# Reading an antibody interface with primosomal replication protein N

The target, primosomal replication protein N from Pseudomonadota: MNQLRLAATLAERDALRYTPAGVPVVNCILQYSGEAVEAQTPRQVEFAISAMGVGQVGQRLERLPLGTLLDCEGFLARKHRNSKALVFHITGCKAFEKD

The starting antibody Fv: VH: QVQLVQSGAEVKKPGASVKVSCKASGYIPPGLVINWVRQAPGQGLEWMGWILVDPGRTDYAQKVQGRVTMTADTSTSTAYMDLRSLRSDDTAVYYCARSYDRIYNFYPDVWGQGTTVTVSS VL: DIVMTQTPLSLSVTPGQPASISCKSSQSLTGVTGFNILYWYLQKPGQPPQLLIYEGSYRESGVPDRFSGSGSGTDFTLKISRVEAEDVGIYYCMQSFGLPLTFGQGTKVEIK

Structure prediction before any mutation:
């Protein structure tokens, strides 16, 4: 099982690009800020994570305003086989609704 | 390992056409892209375009748009580059080079041996 | 089109000495995730180009560790820590950030 769910802000985004197959791709940075409890101890957690959306998800990410809070689902993979750096491949996302 | 083997040298007159082949051998996963890159004598490398072999989608460099057609035969894993209305400045070594889609692998990583095309009157 | 400018265009290097090749692009090749969509190739005499460095700094399999790539944005560098006779040829940078794919003019490296 390689599944990640993350509620995070769309902080930065590259312009939409297309693969040779014509598939839209958007690379972005998600920014997380929140609290977690670990060994019964609350702690502040802040980080940025490299992410991307392919196909419909890529088109959605391209259209969303920067700063949008997203509920994202997807999986982690290496940037490439020889890299220890990870990218969050977003397979689904939606903006949080306002009151 | 993938190897790319190209067709042999060609000598053509201005106004003619040339069709260069590029056969991929070895294991070929889905998403094979064949780039075509040429090199005039004593000059640098010039990308001409690419073809996604299956289903045959192409993008061409503007300089050769309208004169080039890239095709592929998926059953033989062979790509073709047809350059029409040849001029003397089309004299070059023509390379095929593969890429894969990996956000995608569109950089040439394996190159064919090259095909010399000479256009002279 | 993204213009790739190499300097110098020619290098003559004493064996065992370092070499450095600069590549400048007309626009940034670095995405927001920090990926550098820039590549280095070596074309040895009489041979097709071969990939040396992908994504700015990663060595292709079989490339000696005396080759290193660095840089970001519009400025990238290929370094050879100790030039050997087998390193002779023309070095090209290339970008696939946008279409068409474009190469630098090449840097010819020779041994003194």
């Amino acid at each position: 099982m390689n599944q990640l769910r993350l509620a995070a802000t769309l902080a930065e985004r590259d312009a939409l690009r297309y693969t040779p197959a014509g598939v839209p791709v958007v690379n972005c940075i998600l920014q997380y800020s929140g609290e977690a409890v670990e060994a019964q101890t609350p702690r502040q957690v802040e980080f940025a994570i490299s992410a991307m959306g392919v196909g419909q998800v890529g088109q959605r990410l391209e259209r969303l305003p920067l700063g949008t809070l997203l509920d994202c689902e997807g999986f982690l993979a290496r940037k490439h086989r020889n890299s220890k750096a990870l990218v969050f491949h977003i397979t689904g996302c939606k903006a949080f609704e306002k009151d | 390992q993938v190897q790319l083997v190209q067709s042999g040298a060609e000598v053509k007159k201005p106004g003619a056409s040339v069709k260069v082949s590029c056969k991929a051998s070895g294991y070929i996963p889905p998403g094979l892209v064949i780039n075509w890159v040429r090199q005039a004598p004593g000059q640098g490398l010039e990308w001409m375009g690419w073809i996604l072999v299956d289903p045959g989608r192409t993008d061409y460099a503007q300089k050769v748009q309208g004169r080039v057609t890239m095709t592929a035969d998926t059953s033989t894993s062979t790509a073709y580059m047809d350059l029409r209305s040849l001029r003397s400045d089309d004299t070059a070594v023509y390379y095929c080079a593969r890429s894969y889609d990996r956000i995608y692998n569109f950089y040439p990583d394996v190159w064919g041996q090259g095909t010399t095309v000479t256009v002279s009157s | 089109d993204i213009v790739m400018t190499q300097t110098p265009l020619s290098l003559s290097v004493t064996p065992g000495q370092p070499a450095s090749i600069s590549c400048k692009s007309s626009q940034s090749l670095t995405g927001v995730t920090g990926f550098n969509i820039l590549y280095w190739y070596l074309q040895k005499p009489g041979q097709p180009p071969q990939l040396l460095i992908y994504e700015g700094s990663y060595r292709e399999s079989g490339v000696p560790d005396r080759f290193s790539g660095s840089g970001s944005g519009t400025d990238f560098t290929l370094k050879i820590s100790r030039v050997e006779a087998e390193d002779v040829g023309i070095y090209y940078c290339m970008q696939s950030f946008g279409l068409p794919l474009t190469f630098g003019q090449g840097t010819k490296v020779e041994i003194k």

Antibody residues are marked HC for the heavy chain and LC for the light chain, and residues with neither mark belong to the target. Numbering runs sequentially along each chain, without an antibody numbering scheme.

The site spans several strands and the loops beside them. HC CDR-H1 and CDR-H2 meet the loop carrying Pro20 and Ala21, while CDR-H3 reaches strand residues Val25 and Met52. LC CDR-L1 stretches from Asp14 across the strands to Lys79, and the CDR-L2 region meets His80 and Asn82.

All structures and outcomes here are computed predictions, with no affinity measurements behind them. Each design makes one mutation in the running best, initially the starting Fv.

## The LC contacts at Asp14 and His80

LC Val32 nestles among Glu12, Arg13, Asp14, Cys28 and Ile29, and its backbone hydrogen-bonds to Asp14. What does the longer, unbranched side chain of LC Val32Met do here?

Result: The mutation is predicted to diminish binding, so valine stays. Methionine cannot be placed reliably in the model, leaving its contacts unknown. A plausible inference is that this niche suits a compact side chain.

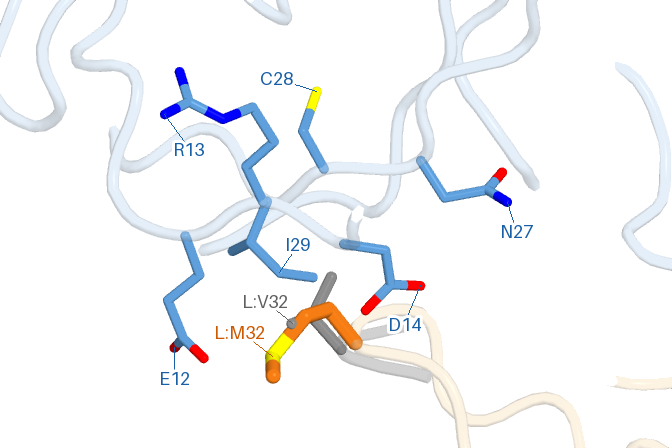
LC Val32Met near Glu12, Asp14, Cys28 and Ile29, with the old side chain in gray, the new one in orange and target residues in blue. Each close-up shows one of several predicted models, with close polar atoms joined by dashes; some don't hold up in repeat predictions, and the text doesn't count them.

LC Tyr54, a framework residue, rests against His80 and hydrogen-bonds to Asn82. What follows when LC Tyr54Gly removes the side chain?

Result: The design scores about level with the running best, which keeps tyrosine. Glycine makes no lasting contact with the target, suggesting that the tyrosine's interactions contribute little net benefit in this setting.

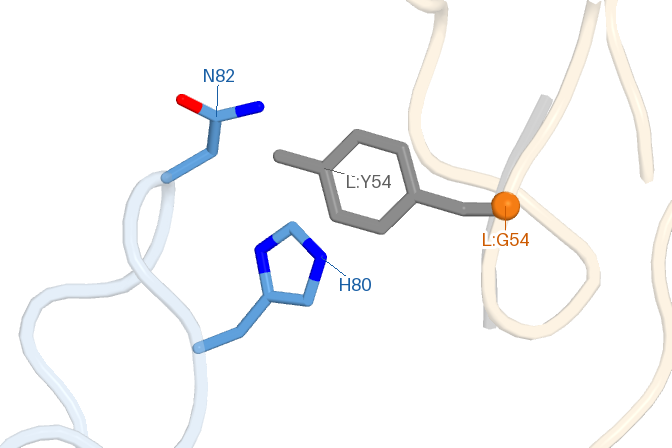
LC Tyr54Gly beside His80 and Asn82.

## CDR-H3 and the Pro20 loop

HC Asp101 has no consistent contact with the target. Does it matter if HC Asp101Asn exchanges its carboxylate for a neutral amide?

Result: Predicted binding is essentially unchanged, and aspartate remains. Asparagine only grazes Thr19, Pro20 and Ala21, probably too lightly to count.

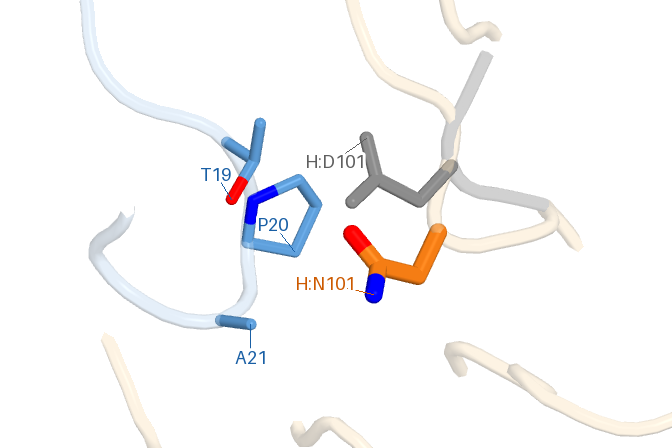
HC Asp101Asn near Thr19, Pro20 and Ala21.

HC Phe106 lays its ring against Thr19 and Pro20. How does the site respond to the positive charge of HC Phe106Arg?

Result: Expected affinity stays about the same, and the mutation is not carried forward. Arginine hydrogen-bonds to the backbone of Tyr18 but sits close to the similarly charged Arg17. Meanwhile, HC Asp101 touches Pro20 and hydrogen-bonds to Thr19 and the Ala21 backbone. These gains may offset the repulsion and the lost ring contacts.

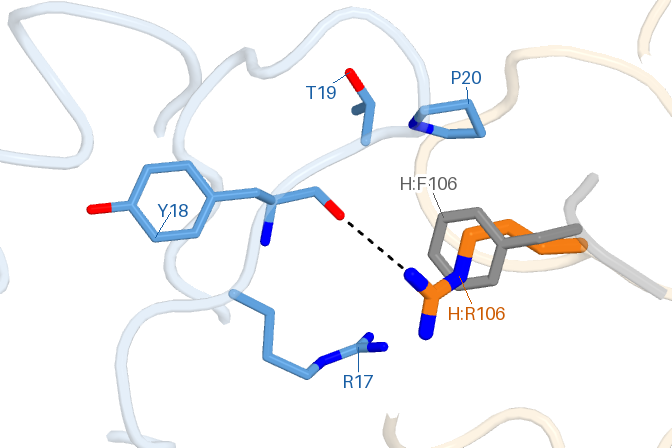
HC Phe106Arg with Arg17, Tyr18, Thr19 and Pro20.

## Around Arg17 and the neighbouring strands

LC Gly31 in CDR-L1 only brushes Asp14. What happens when LC Gly31Tyr puts a large aromatic group there?

Result: The mutation is predicted to boost binding, and this design becomes the running best. Tyrosine lies against Asp14, Arg17 and Asn27. LC Thr33 also gains contact with Asn27, and the LC Gly34 backbone bonds to Lys79. In exchange, the backbones of LC Ser96 and LC Phe97 lose their hydrogen bonds to Arg17, and HC Arg57 no longer leans on Pro20. Covering surface that glycine cannot reach seems to outweigh those losses.

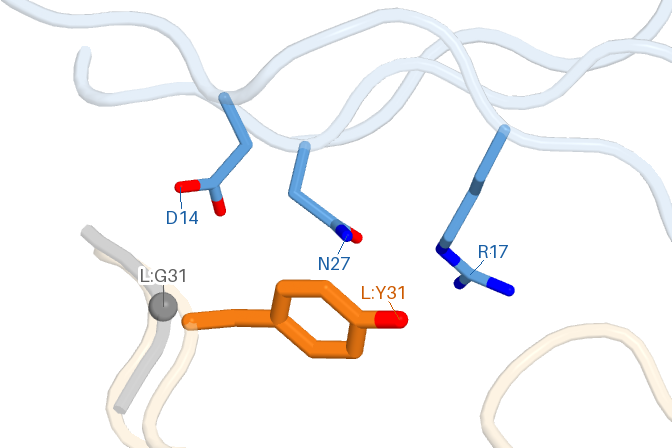
LC Gly31Tyr beside Asp14, Arg17 and Asn27.

In the running best, HC Tyr104 touches Met52 and His89, hydrogen-bonds to His89 and uses its backbone to bond to Arg17. How does the larger ring of HC Tyr104Trp compare?

Result: This design scores below the running best, so tyrosine is retained. Tryptophan contacts Val25, Met52, Val54 and His89, but neither hydrogen bond survives. The broader nonpolar contact apparently does not repay the loss of tyrosine's polar fit.

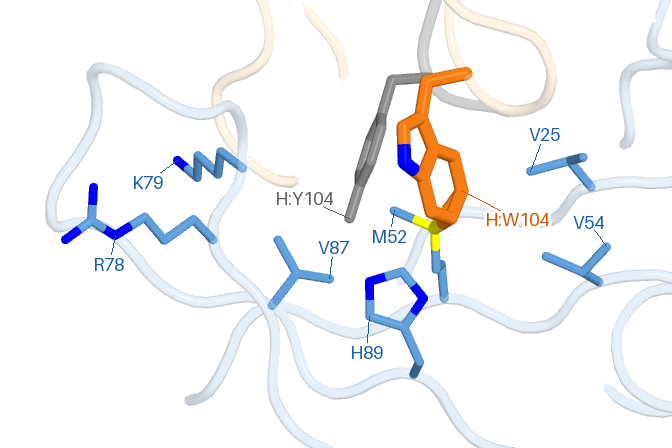
HC Tyr104Trp among Val25, Met52, Val54 and His89.

HC Phe106 now rests on Pro20 alone. What is the effect of adding a hydroxyl through HC Phe106Tyr?

Result: The two designs score about alike, and phenylalanine stays. Tyrosine touches both Thr19 and Pro20, and HC Arg57 settles against Pro20 again, while LC Tyr58 loses contact with Asn82. Since phenylalanine, arginine and tyrosine fare similarly, this position seems tolerant of different large side chains.

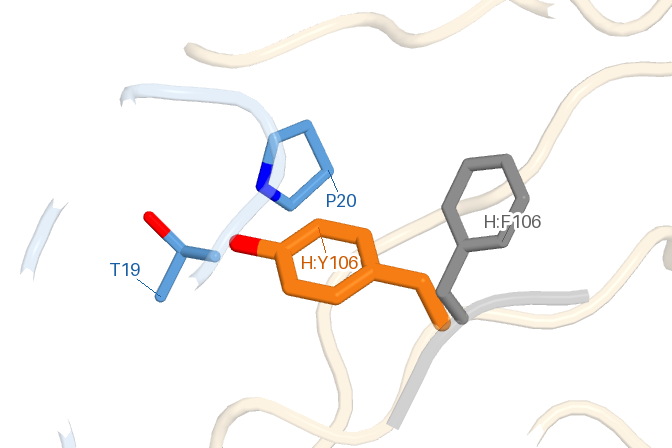
HC Phe106Tyr next to Thr19 and Pro20.

## CDR-L1 and Lys79

LC Gly34 meets the target through a backbone hydrogen bond to Lys79. What does a branched, nonpolar side chain bring in LC Gly34Leu?

Result: The mutation is predicted to destabilize the complex greatly, and glycine is kept. The bond to Lys79 persists, so the contacts do not explain the drop. Glycine allows backbone angles that are costly for other residues, and the loop may need that freedom.

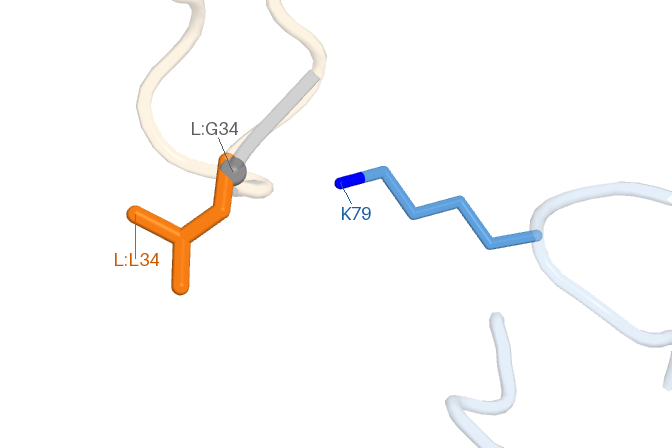
LC Gly34Leu near Lys79.

Next door, LC Thr33 sits against Asn27 and Ser50. How does the design fare when LC Thr33Tyr replaces this small hydroxyl-bearing residue with an aromatic one?

Result: The change is expected to reduce affinity sharply, so threonine remains. The model gives no dependable placement for tyrosine. Its ring may be too large for the space against the strands, though there are no contacts to confirm this.

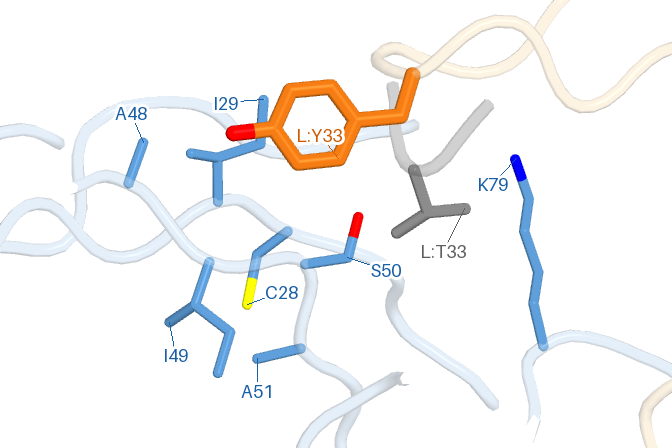
LC Thr33Tyr with Cys28, Ile29, Ser50 and Lys79.

LC Phe35 contacts Lys79 and Val87. What comes of making it smaller and polar with LC Phe35Asn?

Result: The design scores above the running best and takes its place. Asparagine still touches Lys79 but no longer reaches Val87. Elsewhere, LC Glu60 forms a salt bridge with Arg81, and LC Gly34 loses its backbone bond to Lys79. An amide may suit this charged neighbourhood better than a phenyl ring, or the benefit may come indirectly through the new salt bridge.

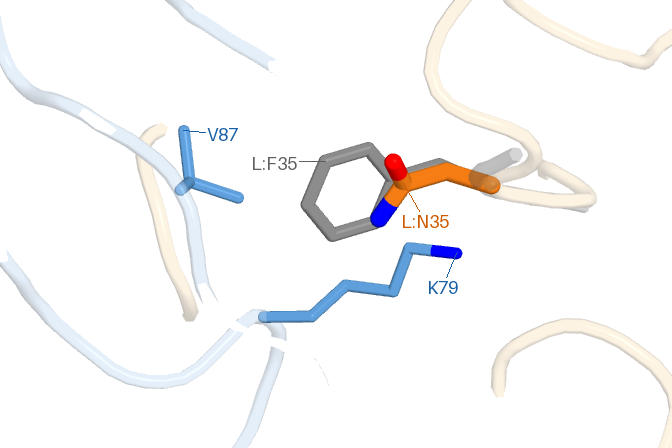
LC Phe35Asn beside Lys79 and Val87.

## CDR-H2 beside Ala21

HC Pro55 makes no sustained contact with the target. Does exchanging its rigid ring for a more flexible side chain, in HC Pro55Leu, alter anything?

Result: Predicted binding holds about steady, and the running best keeps proline. Leucine just skims Ala21, while LC Tyr54 gains contact with Asn82. The position probably lies too near the rim for this swap to matter.

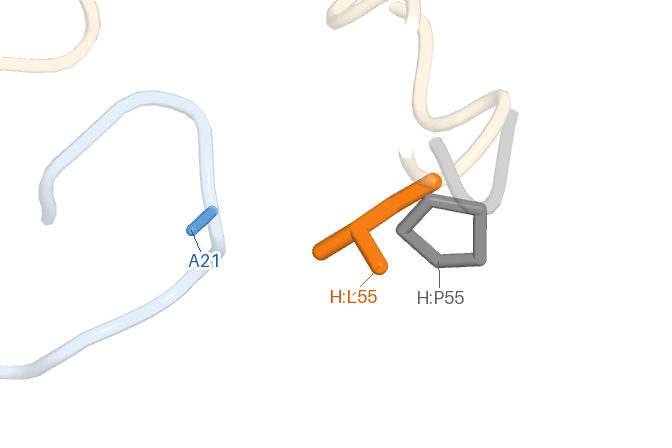
HC Pro55Leu near Ala21.

## The basic patches around Arg81 and Arg17

HC Ile103 makes a nonpolar contact with Met52. What happens when HC Ile103Asn substitutes a polar group of similar size?

Result: The mutation is expected to enhance affinity and joins the running best. Asparagine gives up Met52 and hydrogen-bonds to the backbone of Lys79, while HC Leu52 gains contact with Pro20. A polar side chain likely helps by engaging the stretch around Lys79, which isoleucine does not.

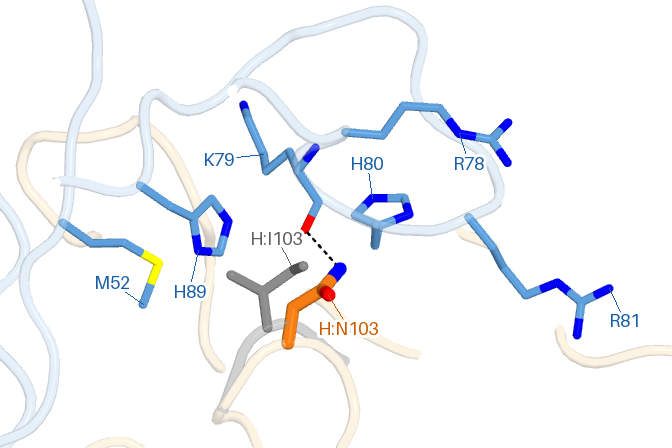
HC Ile103Asn with Met52, Arg78, Lys79, His80 and His89.

Its neighbour HC Arg102 has no regular partner on the target. What does reversing the charge with HC Arg102Asp do?

Result: The reversal is predicted to stabilize the complex, giving a new running best. Aspartate lies against His80 and Arg81 and hydrogen-bonds to the Arg81 backbone. HC Tyr100 now touches Arg81, and HC Tyr104 gains contact with His89. HC Asn103 trades its bond to Lys79 for one to His89, and HC Leu52 leaves Pro20. With Arg78, Lys79 and Arg81 close together in sequence, this region plausibly repels arginine and lets aspartate approach, although the aspartate makes no modelled salt bridge.

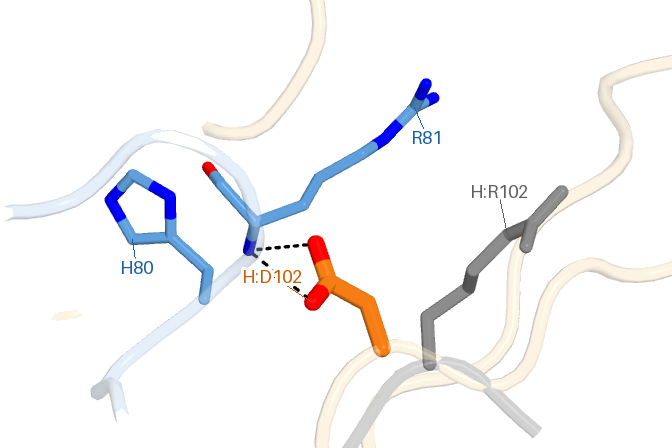
HC Arg102Asp beside His80 and Arg81.

LC Tyr31 covers Asp14, Arg17 and Asn27, and by now also hydrogen-bonds to Arg17. With both an acid and a base nearby, how does LC Tyr31Arg fare?

Result: It scores roughly even with the running best, which retains tyrosine. Arginine rests against Arg17 despite their like charges. LC Val32 picks up Asn27, and LC Asn35 bonds to the Lys79 backbone, which may compensate for the repulsion and the lost tyrosine contacts.

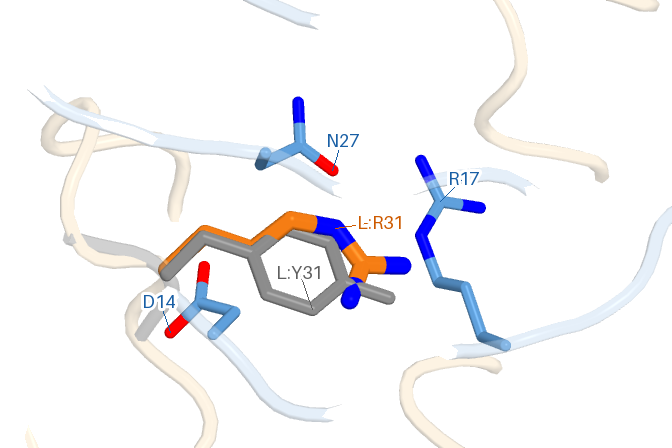
LC Tyr31Arg near Asp14, Arg17 and Asn27.

LC Tyr31Phe removes only the hydroxyl from that same residue. How much does the hydrogen bond to Arg17 matter beside the ring's contacts with Asp14, Arg17 and Asn27?

Result: Expected affinity hardly moves, and tyrosine again stays. Phenylalanine covers the same residues without the hydrogen bond. Tyrosine, arginine and phenylalanine all set a large side chain against Arg17, which is the likeliest source of the advantage over glycine.

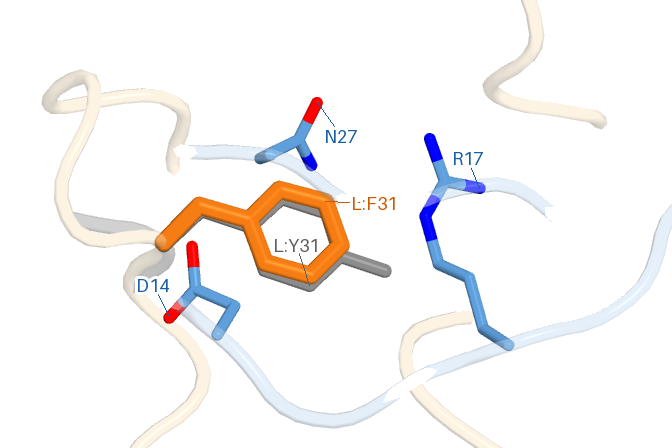
LC Tyr31Phe with Asp14, Arg17 and Asn27.

HC Asn103 currently hydrogen-bonds to His89 and the backbone of Arg78. What changes when HC Asn103His replaces its amide with a polar ring?

Result: Predicted binding is about the same, so asparagine is kept. Histidine lacks those bonds but lies along Arg78, Lys79 and His80. LC Asn35 gains a bond to the Lys79 backbone as the LC Thr33 backbone loses its bond to that residue. Both polar side chains reach this stretch of the target, which seems to matter more than any particular hydrogen bond.

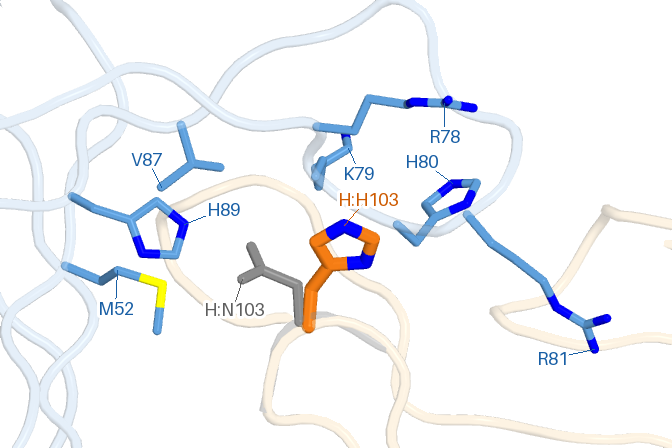
HC Asn103His among Arg78, Lys79, His80 and His89.

## The interface as a whole

The best design overall carries LC Gly31Tyr, LC Phe35Asn, HC Ile103Asn and HC Arg102Asp. It scores far above the starting Fv, and its interface is predicted with confidence.

Its sequence: VH: QVQLVQSGAEVKKPGASVKVSCKASGYIPPGLVINWVRQAPGQGLEWMGWILVDPGRTDYAQKVQGRVTMTADTSTSTAYMDLRSLRSDDTAVYYCARSYDDNYNFYPDVWGQGTTVTVSS VL: DIVMTQTPLSLSVTPGQPASISCKSSQSLTYVTGNNILYWYLQKPGQPPQLLIYEGSYRESGVPDRFSGSGSGTDFTLKISRVEAEDVGIYYCMQSFGLPLTFGQGTKVEIK

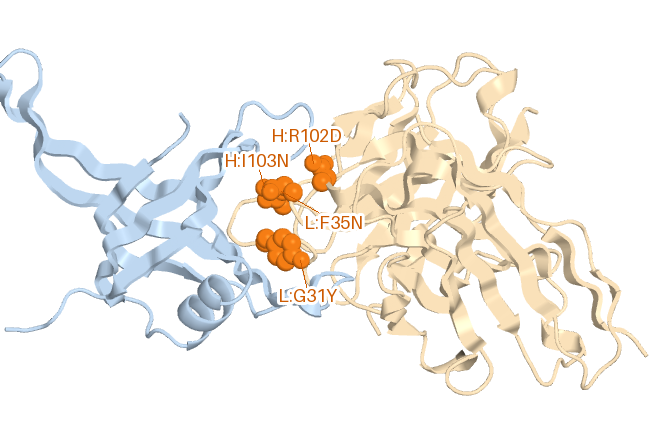
The whole final complex, with the target in pale blue, the antibody in pale orange and the side chains that differ from the start as orange spheres.

What does this target want from a binder? Along the basic stretch from Arg78 to Arg81, the predictions favor polar or acidic partners: aspartate at HC 102, asparagine or histidine at HC 103, and asparagine at LC 35. Against Arg17 they favor a large side chain at LC 31, and over Met52 and His89 they prefer tyrosine to tryptophan at HC 104. The Pro20 loop is cradled by HC Val33, HC Trp50, HC Leu52, HC Arg57 and HC Phe106. Of these, only HC 106 is varied here, and it accepts arginine or tyrosine as well.

Where CDR-L1 crosses the strands, the predictions favor keeping the compact LC Val32, LC Thr33 and LC Gly34. They argue against added bulk there, especially at LC 33 and LC 34, and against facing the basic stretch with arginine at HC 102, isoleucine at HC 103 or phenylalanine at LC 35.